Engineer: The target is the putative metal-dependent hydrolase JZ786_18640 from Alicyclobacillus.

Target sequence: MDLSYPIGKPQIPETLNDTVIESWIRDVEAAPALLRQAVAGLDEGQLDSPYRPDGWTVRQVVHHLADTHLHTYTNFKHALTEENPPIKPIDINAWAQLPDSMSGDIEMSLLMFQGIQSRWAVLLRSMTRQDFERSFEHPKSGLRNLGTILGVYAWHAKHHTAHITKLRERMGW

Starting minibinder: QEVKNGRSFEQRLEDIEEKFKAVQKGKAEPTEEDLEEIDELLDIAMARGDDEALISAAYMSAIYAMLLR

A model of the two together, with the target as the first chain:
Amino acid sequence: MDLSYPIGKPQIPETLNDTVIESWIRDVEAAPALLRQAVAGLDEGQLDSPYRPDGWTVRQVVHHLADTHLHTYTNFKHALTEENPPIKPIDINAWAQLPDSMSGDIEMSLLMFQGIQSRWAVLLRSMTRQDFERSFEHPKSGLRNLGTILGVYAWHAKHHTAHITKLRERMGW
Amino acid sequence: QEVKNGRSFEQRLEDIEEKFKAVQKGKAEPTEEDLEEIDELLDIAMARGDDEALISAAYMSAIYAMLLR
Repeated sequence: MDLSYPIGKPQIPETLNDTVIESWIRDVEAAPALLRQAVAGLDEGQLDSPYRPDGWTVRQVVHHLADTHLHTYTNFKHALTEENPPIKPIDINAWAQLPDSMSGDIEMSLLMFQGIQSRWAVLLRSMTRQDFERSFEHPKSGLRNLGTILGVYAWHAKHHTAHITKLRERMGW
Repeated sequence: QEVKNGRSFEQRLEDIEEKFKAVQKGKAEPTEEDLEEIDELLDIAMARGDDEALISAAYMSAIYAMLLR
């Protein structure tokens, strides 16, 4: 079992048709409830357990999902209101070491994530096919179009949720 | 094999990311060889547990597949 990639890599089809986009929007909408279910009933010691050797704790994973999906949501807004705007990447490892990630109550980020994904879904459902072709610019890897990034981050939420559910399965929790 | 022609994984990723930016600007042509390199780097990023590299390589793989079609 691959502890780092329990659901494998993102699967991005060559054609981003309406059916594919709708499927990803539904994944965005479903992710908050699935994350809550994944952490339901865990005590503080379980939350502070790493999902793999030398990996983040369950607590850090929950806060990371809120942080990165907030970042992506705001980058969507920049790309919809500006032409190829530059974005500032976050240092995910440095952010995971900040006090609110290390010891913060997960309910804070469960609520944030629910709000972020709900607002993002409203925005996504308003977008035209041309809107999904808009991009933002990552300083290292260049332009990233919104349709493909939606697919990556629909996977990203499932990826980290699977880190938690597979840990529970391994530990008998 | 993470090292190829004396280049580390990190150097290989940086090199293809620079090529990708040039392709996006119309200053270079995408090639099947580029896609093979990207897909190999994606597999290495998965084995290393390197989420940032995996996301970058996965994005580039998706775009190259569209461009070469």

Analyst: All structures and binding effects here are computed, and none has been checked by experiment.

Engineer: What does M to V at position 46 of the binder do?

Analyst: M46, in helix 2, lies against target Y5, G8 and K9. Predicted affinity is essentially unchanged, so methionine stays. Valine keeps target Y5 and trades the other two for S4 and a backbone hydrogen bond to R52, perhaps an even exchange.

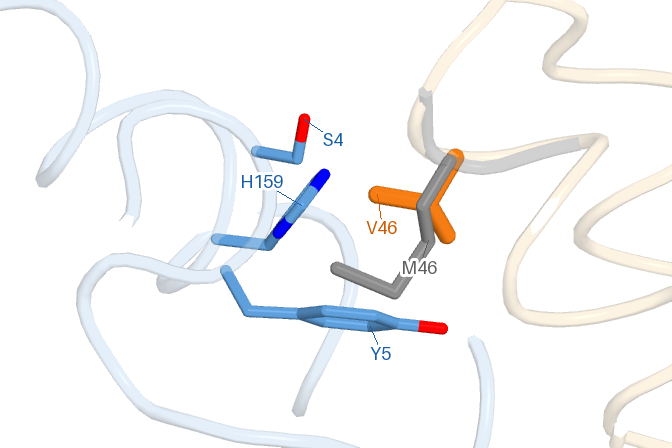
M to V at position 46, with the old side chain gray, the new one orange, and target S4, Y5 and H159 blue. Throughout, dashed lines are the polar contacts of just the one model drawn; the text counts only contacts that most of the models share.

Engineer: What about E to D at position 52, L to F at 54, I to M at 55 and Y to Q at 59?

Analyst: All sit in helix 3. E52 grazes target I90 and I92, L54 meets target Y5, P10 and W155, and I55 touches target V152. Y59 rests on target R144, T148 and I149 and hydrogen-bonds to N145. The predicted loss is large, and the mutant is dropped. It has no reliable pose; losing the tyrosine ring may matter, but no mutation is isolated.

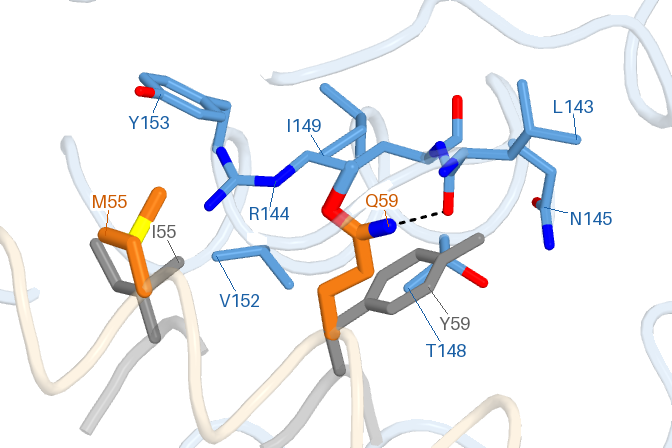
Y to Q at position 59 and I to M at 55, with target N145, T148, I149 and V152.

Engineer: And D to P at position 51?

Analyst: D51, in helix 3, hydrogen-bonds to target Y5. Predicted affinity falls, so aspartate remains. The mutant's placement is uncertain, but proline lacks a polar side chain and constrains the backbone, and either could hurt.

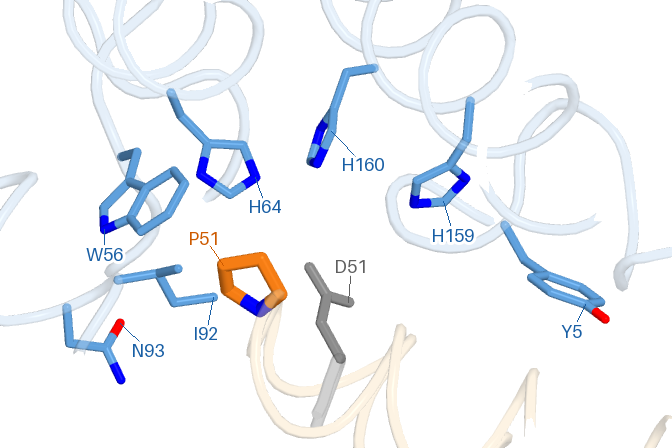
D to P at position 51, with target Y5, H64 and H160.

Engineer: How do I to F at position 55 and S to Y at 56 fare?

Analyst: I55 contacts target V152, while S56 only brushes target S141 and R144. The mutant comes out far behind in the prediction and is set aside. No dependable pose emerges, so crowding by the two aromatic rings is only a guess.

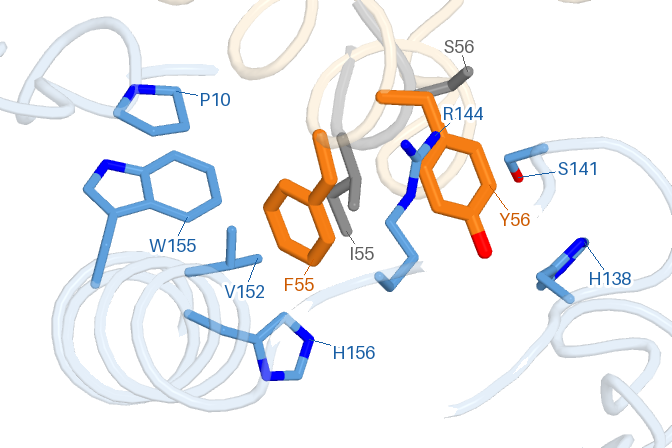
I to F at position 55 and S to Y at 56, with target S141, R144 and V152.

Engineer: What of Q to L at position 24, L to F at 54, S to E at 56 and A to T at 62?

Analyst: Q24, in helix 1, hydrogen-bonds to the backbone of target L143. L54 meets target Y5, P10 and W155, S56 skims target S141 and R144, and A62 touches target I12. The modelled interface deteriorates sharply, so the starting sequence remains the working design. The pose is unresolved. Leucine cannot make glutamine's hydrogen bond, and F54 again accompanies a loss, but neither can be singled out.

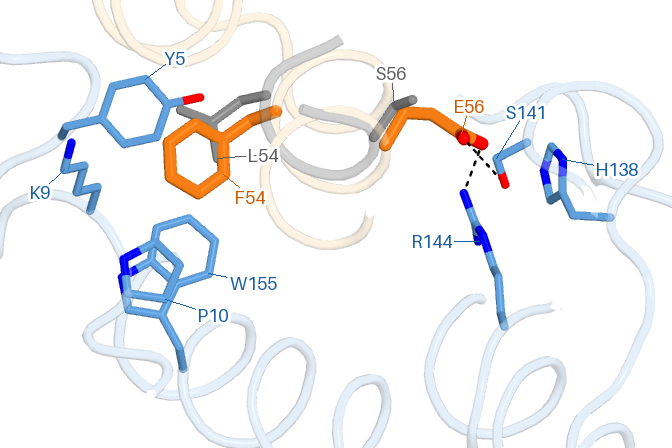
L to F at position 54 and S to E at 56, with target Y5, P10, R144 and W155.

Engineer: What happens with M to Q at position 66?

Analyst: M66, late in helix 3, leans on target E14. Predicted affinity rises greatly, and this becomes the working design. Glutamine keeps that contact, while binder M46 gains target W155 and binder D51 hydrogen-bonds to target H156. A polar amide may suit the acidic neighbor better, though the local contacts do not explain so large a gain.

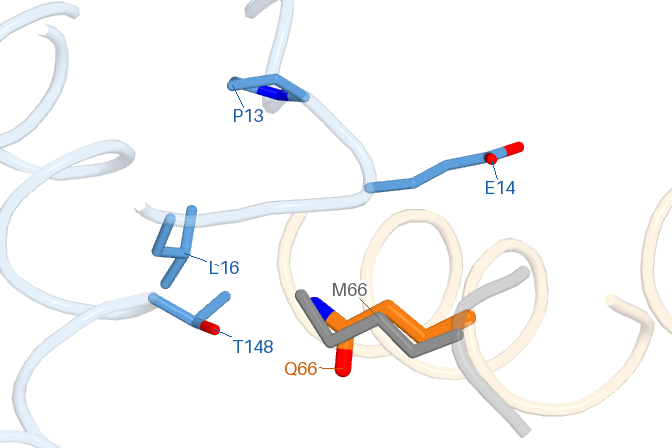
M to Q at position 66, with target P13, E14, L16 and T148.

Engineer: And D to E at position 43 with M to F at 46?

Analyst: In helix 2, D43 makes a backbone hydrogen bond to target Y5 and a salt bridge with K9, and M46 touches target Y5 and W155. There is a predicted loss, so neither is kept. E43 retains only the salt bridge, F46 shifts from target W155 to G8 and K9, and binder D51 leaves target H64. The bulkier pair may displace the binder.

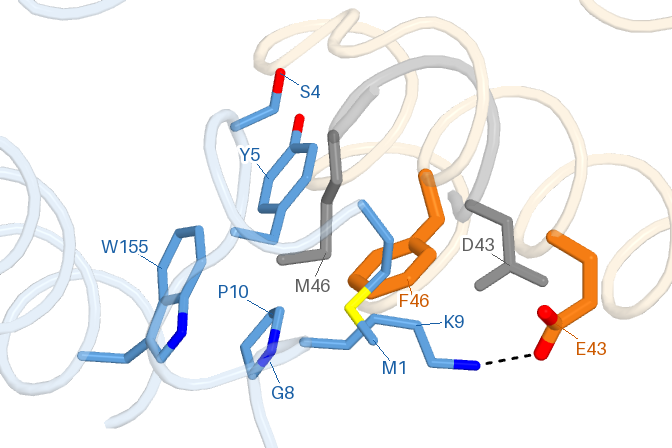
M to F at position 46 and D to E at 43, with target Y5, G8, K9 and W155.

Engineer: What does I to M at position 55 do alone?

Analyst: I55 now sits against target V152, Y153 and H156. The prediction is about level, and isoleucine stays. Methionine adds target W155, but binder M46 loses that contact and binder D43 loses its salt bridge, so the effects may cancel.

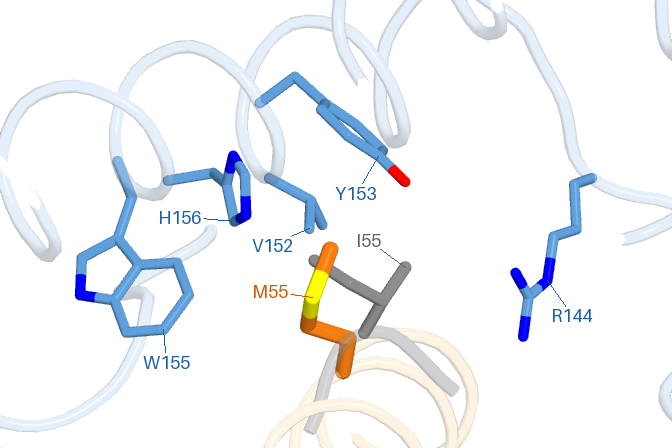
I to M at position 55, with target V152, Y153, W155 and H156.

Engineer: How about E to L at position 18, K to R at 21, E to F at 52 and Y to K at 59?

Analyst: E18 and E52 lightly touch target K140 and I92, respectively. K21, in helix 1, hydrogen-bonds to the target backbone at P139 and K140, as Y59 does at L143 and N145 while covering T148 and I149. Predicted affinity falls steeply, and the working design stands. No trustworthy pose results. Replacing Y59 again coincides with a large loss, though the other mutations could contribute.

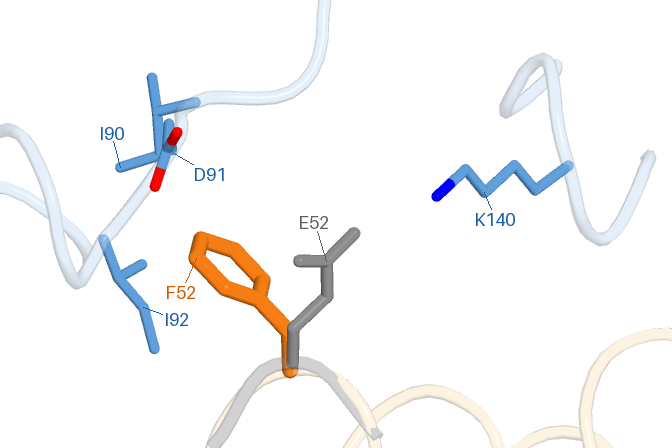
E to F at position 52, overlaid on the working design's pose, with target I90, D91, I92 and K140.

Engineer: What comes of E to Q at position 17, M to L at 46, A to E at 47 and A to R at 65?

Analyst: E17 contacts target K140 and S141, and M46 target Y5 and W155. The A47 backbone hydrogen-bonds to target S4, and A65 grazes target E14. The modelled interface improves, and all four carry forward. Those contacts persist, while L46 adds target K9 and E47 adds target Y5. Fuller packing along helix 2 may help, but the credit cannot be divided.

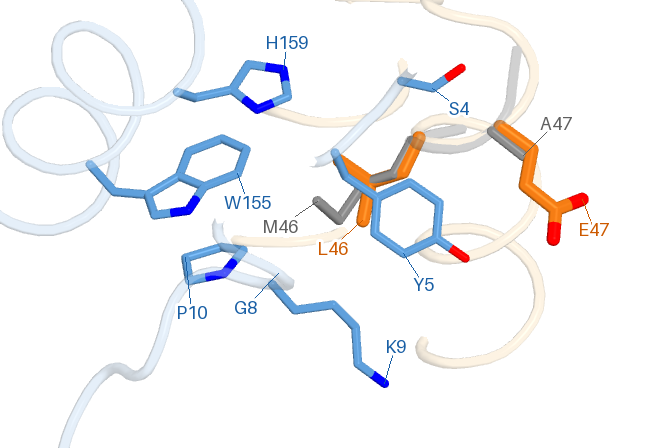
M to L at position 46 and A to E at 47, with target S4, Y5, K9 and W155.

Engineer: And L to A at position 54 with S to R at 61?

Analyst: L54 touches target W155, and S61 has no consistent partner. The mutant comes out ahead in the prediction and becomes the working design. The new residues' contacts do not explain it: A54 has no steady one, and R61 puts positive charge near target K9. However, salt bridges appear from binder D39 to target K9 and from binder R65 to target E14, so the pair may let the helices settle differently.

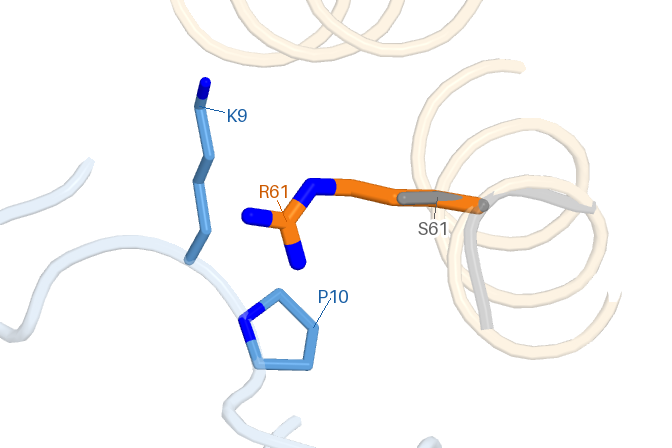
S to R at position 61, with target K9 and P10.

Engineer: What about E to D at position 52 with A to R at 58?

Analyst: E52 lies against target I92 and hydrogen-bonds to its backbone, while A58 nestles against target P10 and V152. Predicted affinity falls, and both are discarded. D52 loses the hydrogen bond, R58 moves to target W155, and helix 1 loses contacts around target K140. Arginine may be too large for alanine's spot, although it is not tested alone.

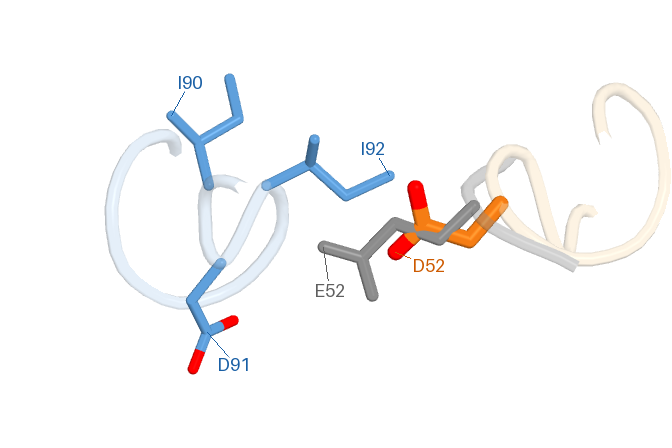
E to D at position 52, with target I90, D91 and I92.

Engineer: How do E to K at position 52, A to G at 58, Q to S at 66 and R to M at 69 fare?

Analyst: E52 engages target I92, and A58 target P10 and V152. Q66 and the terminal R69 both touch target E14, with R69 hydrogen-bonding to its backbone. A large predicted loss leaves the working design unchanged. The mutant cannot be placed reliably; charge reversal, a helix loosened by glycine and weaker terminal contacts are all possible causes.

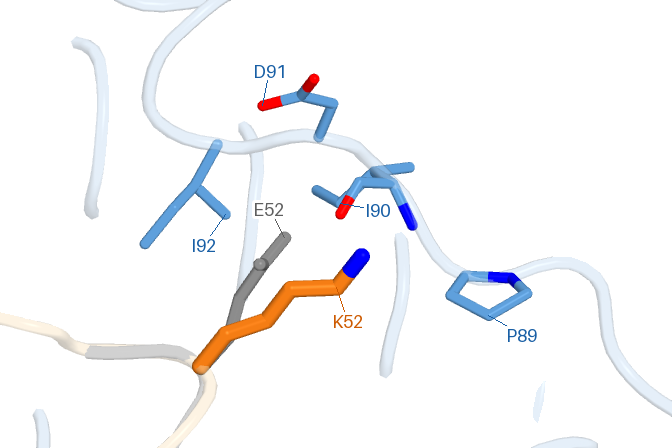
E to K at position 52, overlaid on the working design's pose, with target I90, D91 and I92.

Engineer: And F to H at position 20 with R to K at 61?

Analyst: F20 brushes target S141 and L143, and R61 is near target K9. Predicted affinity holds about steady, so neither is adopted. H20 remains peripheral and K61 keeps the like-charge pairing, which probably explains the similar result.

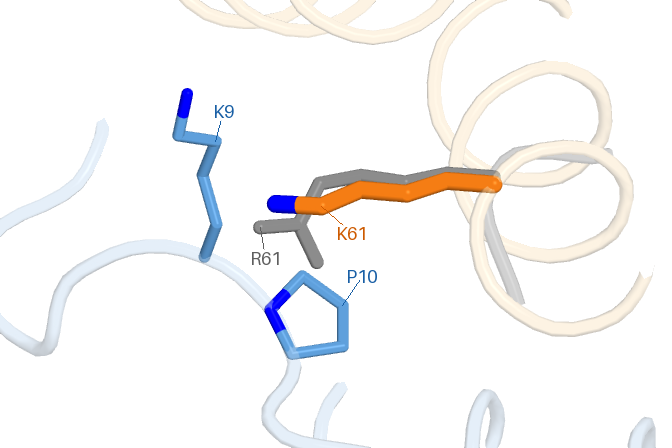
R to K at position 61, with target K9 and P10.

Engineer: What about E to D at position 52 with Q to R at 66?

Analyst: E52 hydrogen-bonds to the backbone of target I92, and Q66 rests on target E14. The prediction is roughly a tie, and the working design stays. D52 loses its hydrogen bond, while R66 forms new ones to target T148 and the backbone of P13 and E14. Binder Y59 and I63 also lose some packing, so gains and losses may balance.

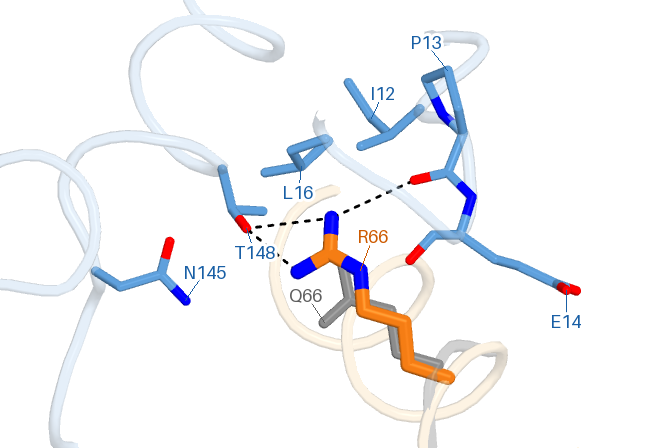
Q to R at position 66, with target P13, E14, L16 and T148.

Engineer: Which design is best overall?

Analyst: The one carrying Q17, L46, E47, A54, R61, R65 and Q66, which comes out far ahead of the start in the prediction, with a confidently modelled interface.

Its sequence: QEVKNGRSFEQRLEDIQEKFKAVQKGKAEPTEEDLEEIDELLDIALERGDDEAAISAAYMRAIYRQLLR

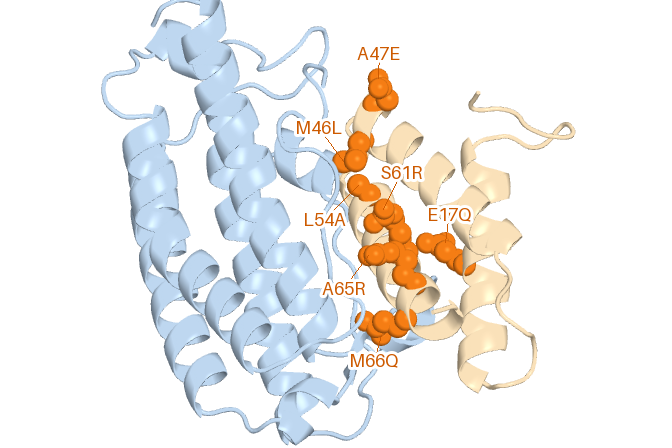
The final complex, with the target pale blue, the binder pale orange and side chains that differ from the start as orange spheres.

Engineer: What does this target want from a binder?

Analyst: The predictions favor a nonpolar center on helix 3: tyrosine at 59 against target T148 and I149, isoleucine or methionine at 55 against target V152, and probably small residues at 54 and 58.

Polar contacts surround it. Binder K21, Q24 and E52 hydrogen-bond to the target backbone, D51 reaches target H64, H156 and H160, and D39 and D43 pair with target K9. Nearby, a nonaromatic, hydrophobic residue at 46 covers target Y5. Glutamine at 66, the clearest single predicted gain, faces target E14 alongside binder R65 and R69.

The predictions disfavor proline at 51. On weaker evidence from combined mutations, they also argue against replacing Y59, putting aromatics at 46, 54, 55 or 56, or putting arginine at 58.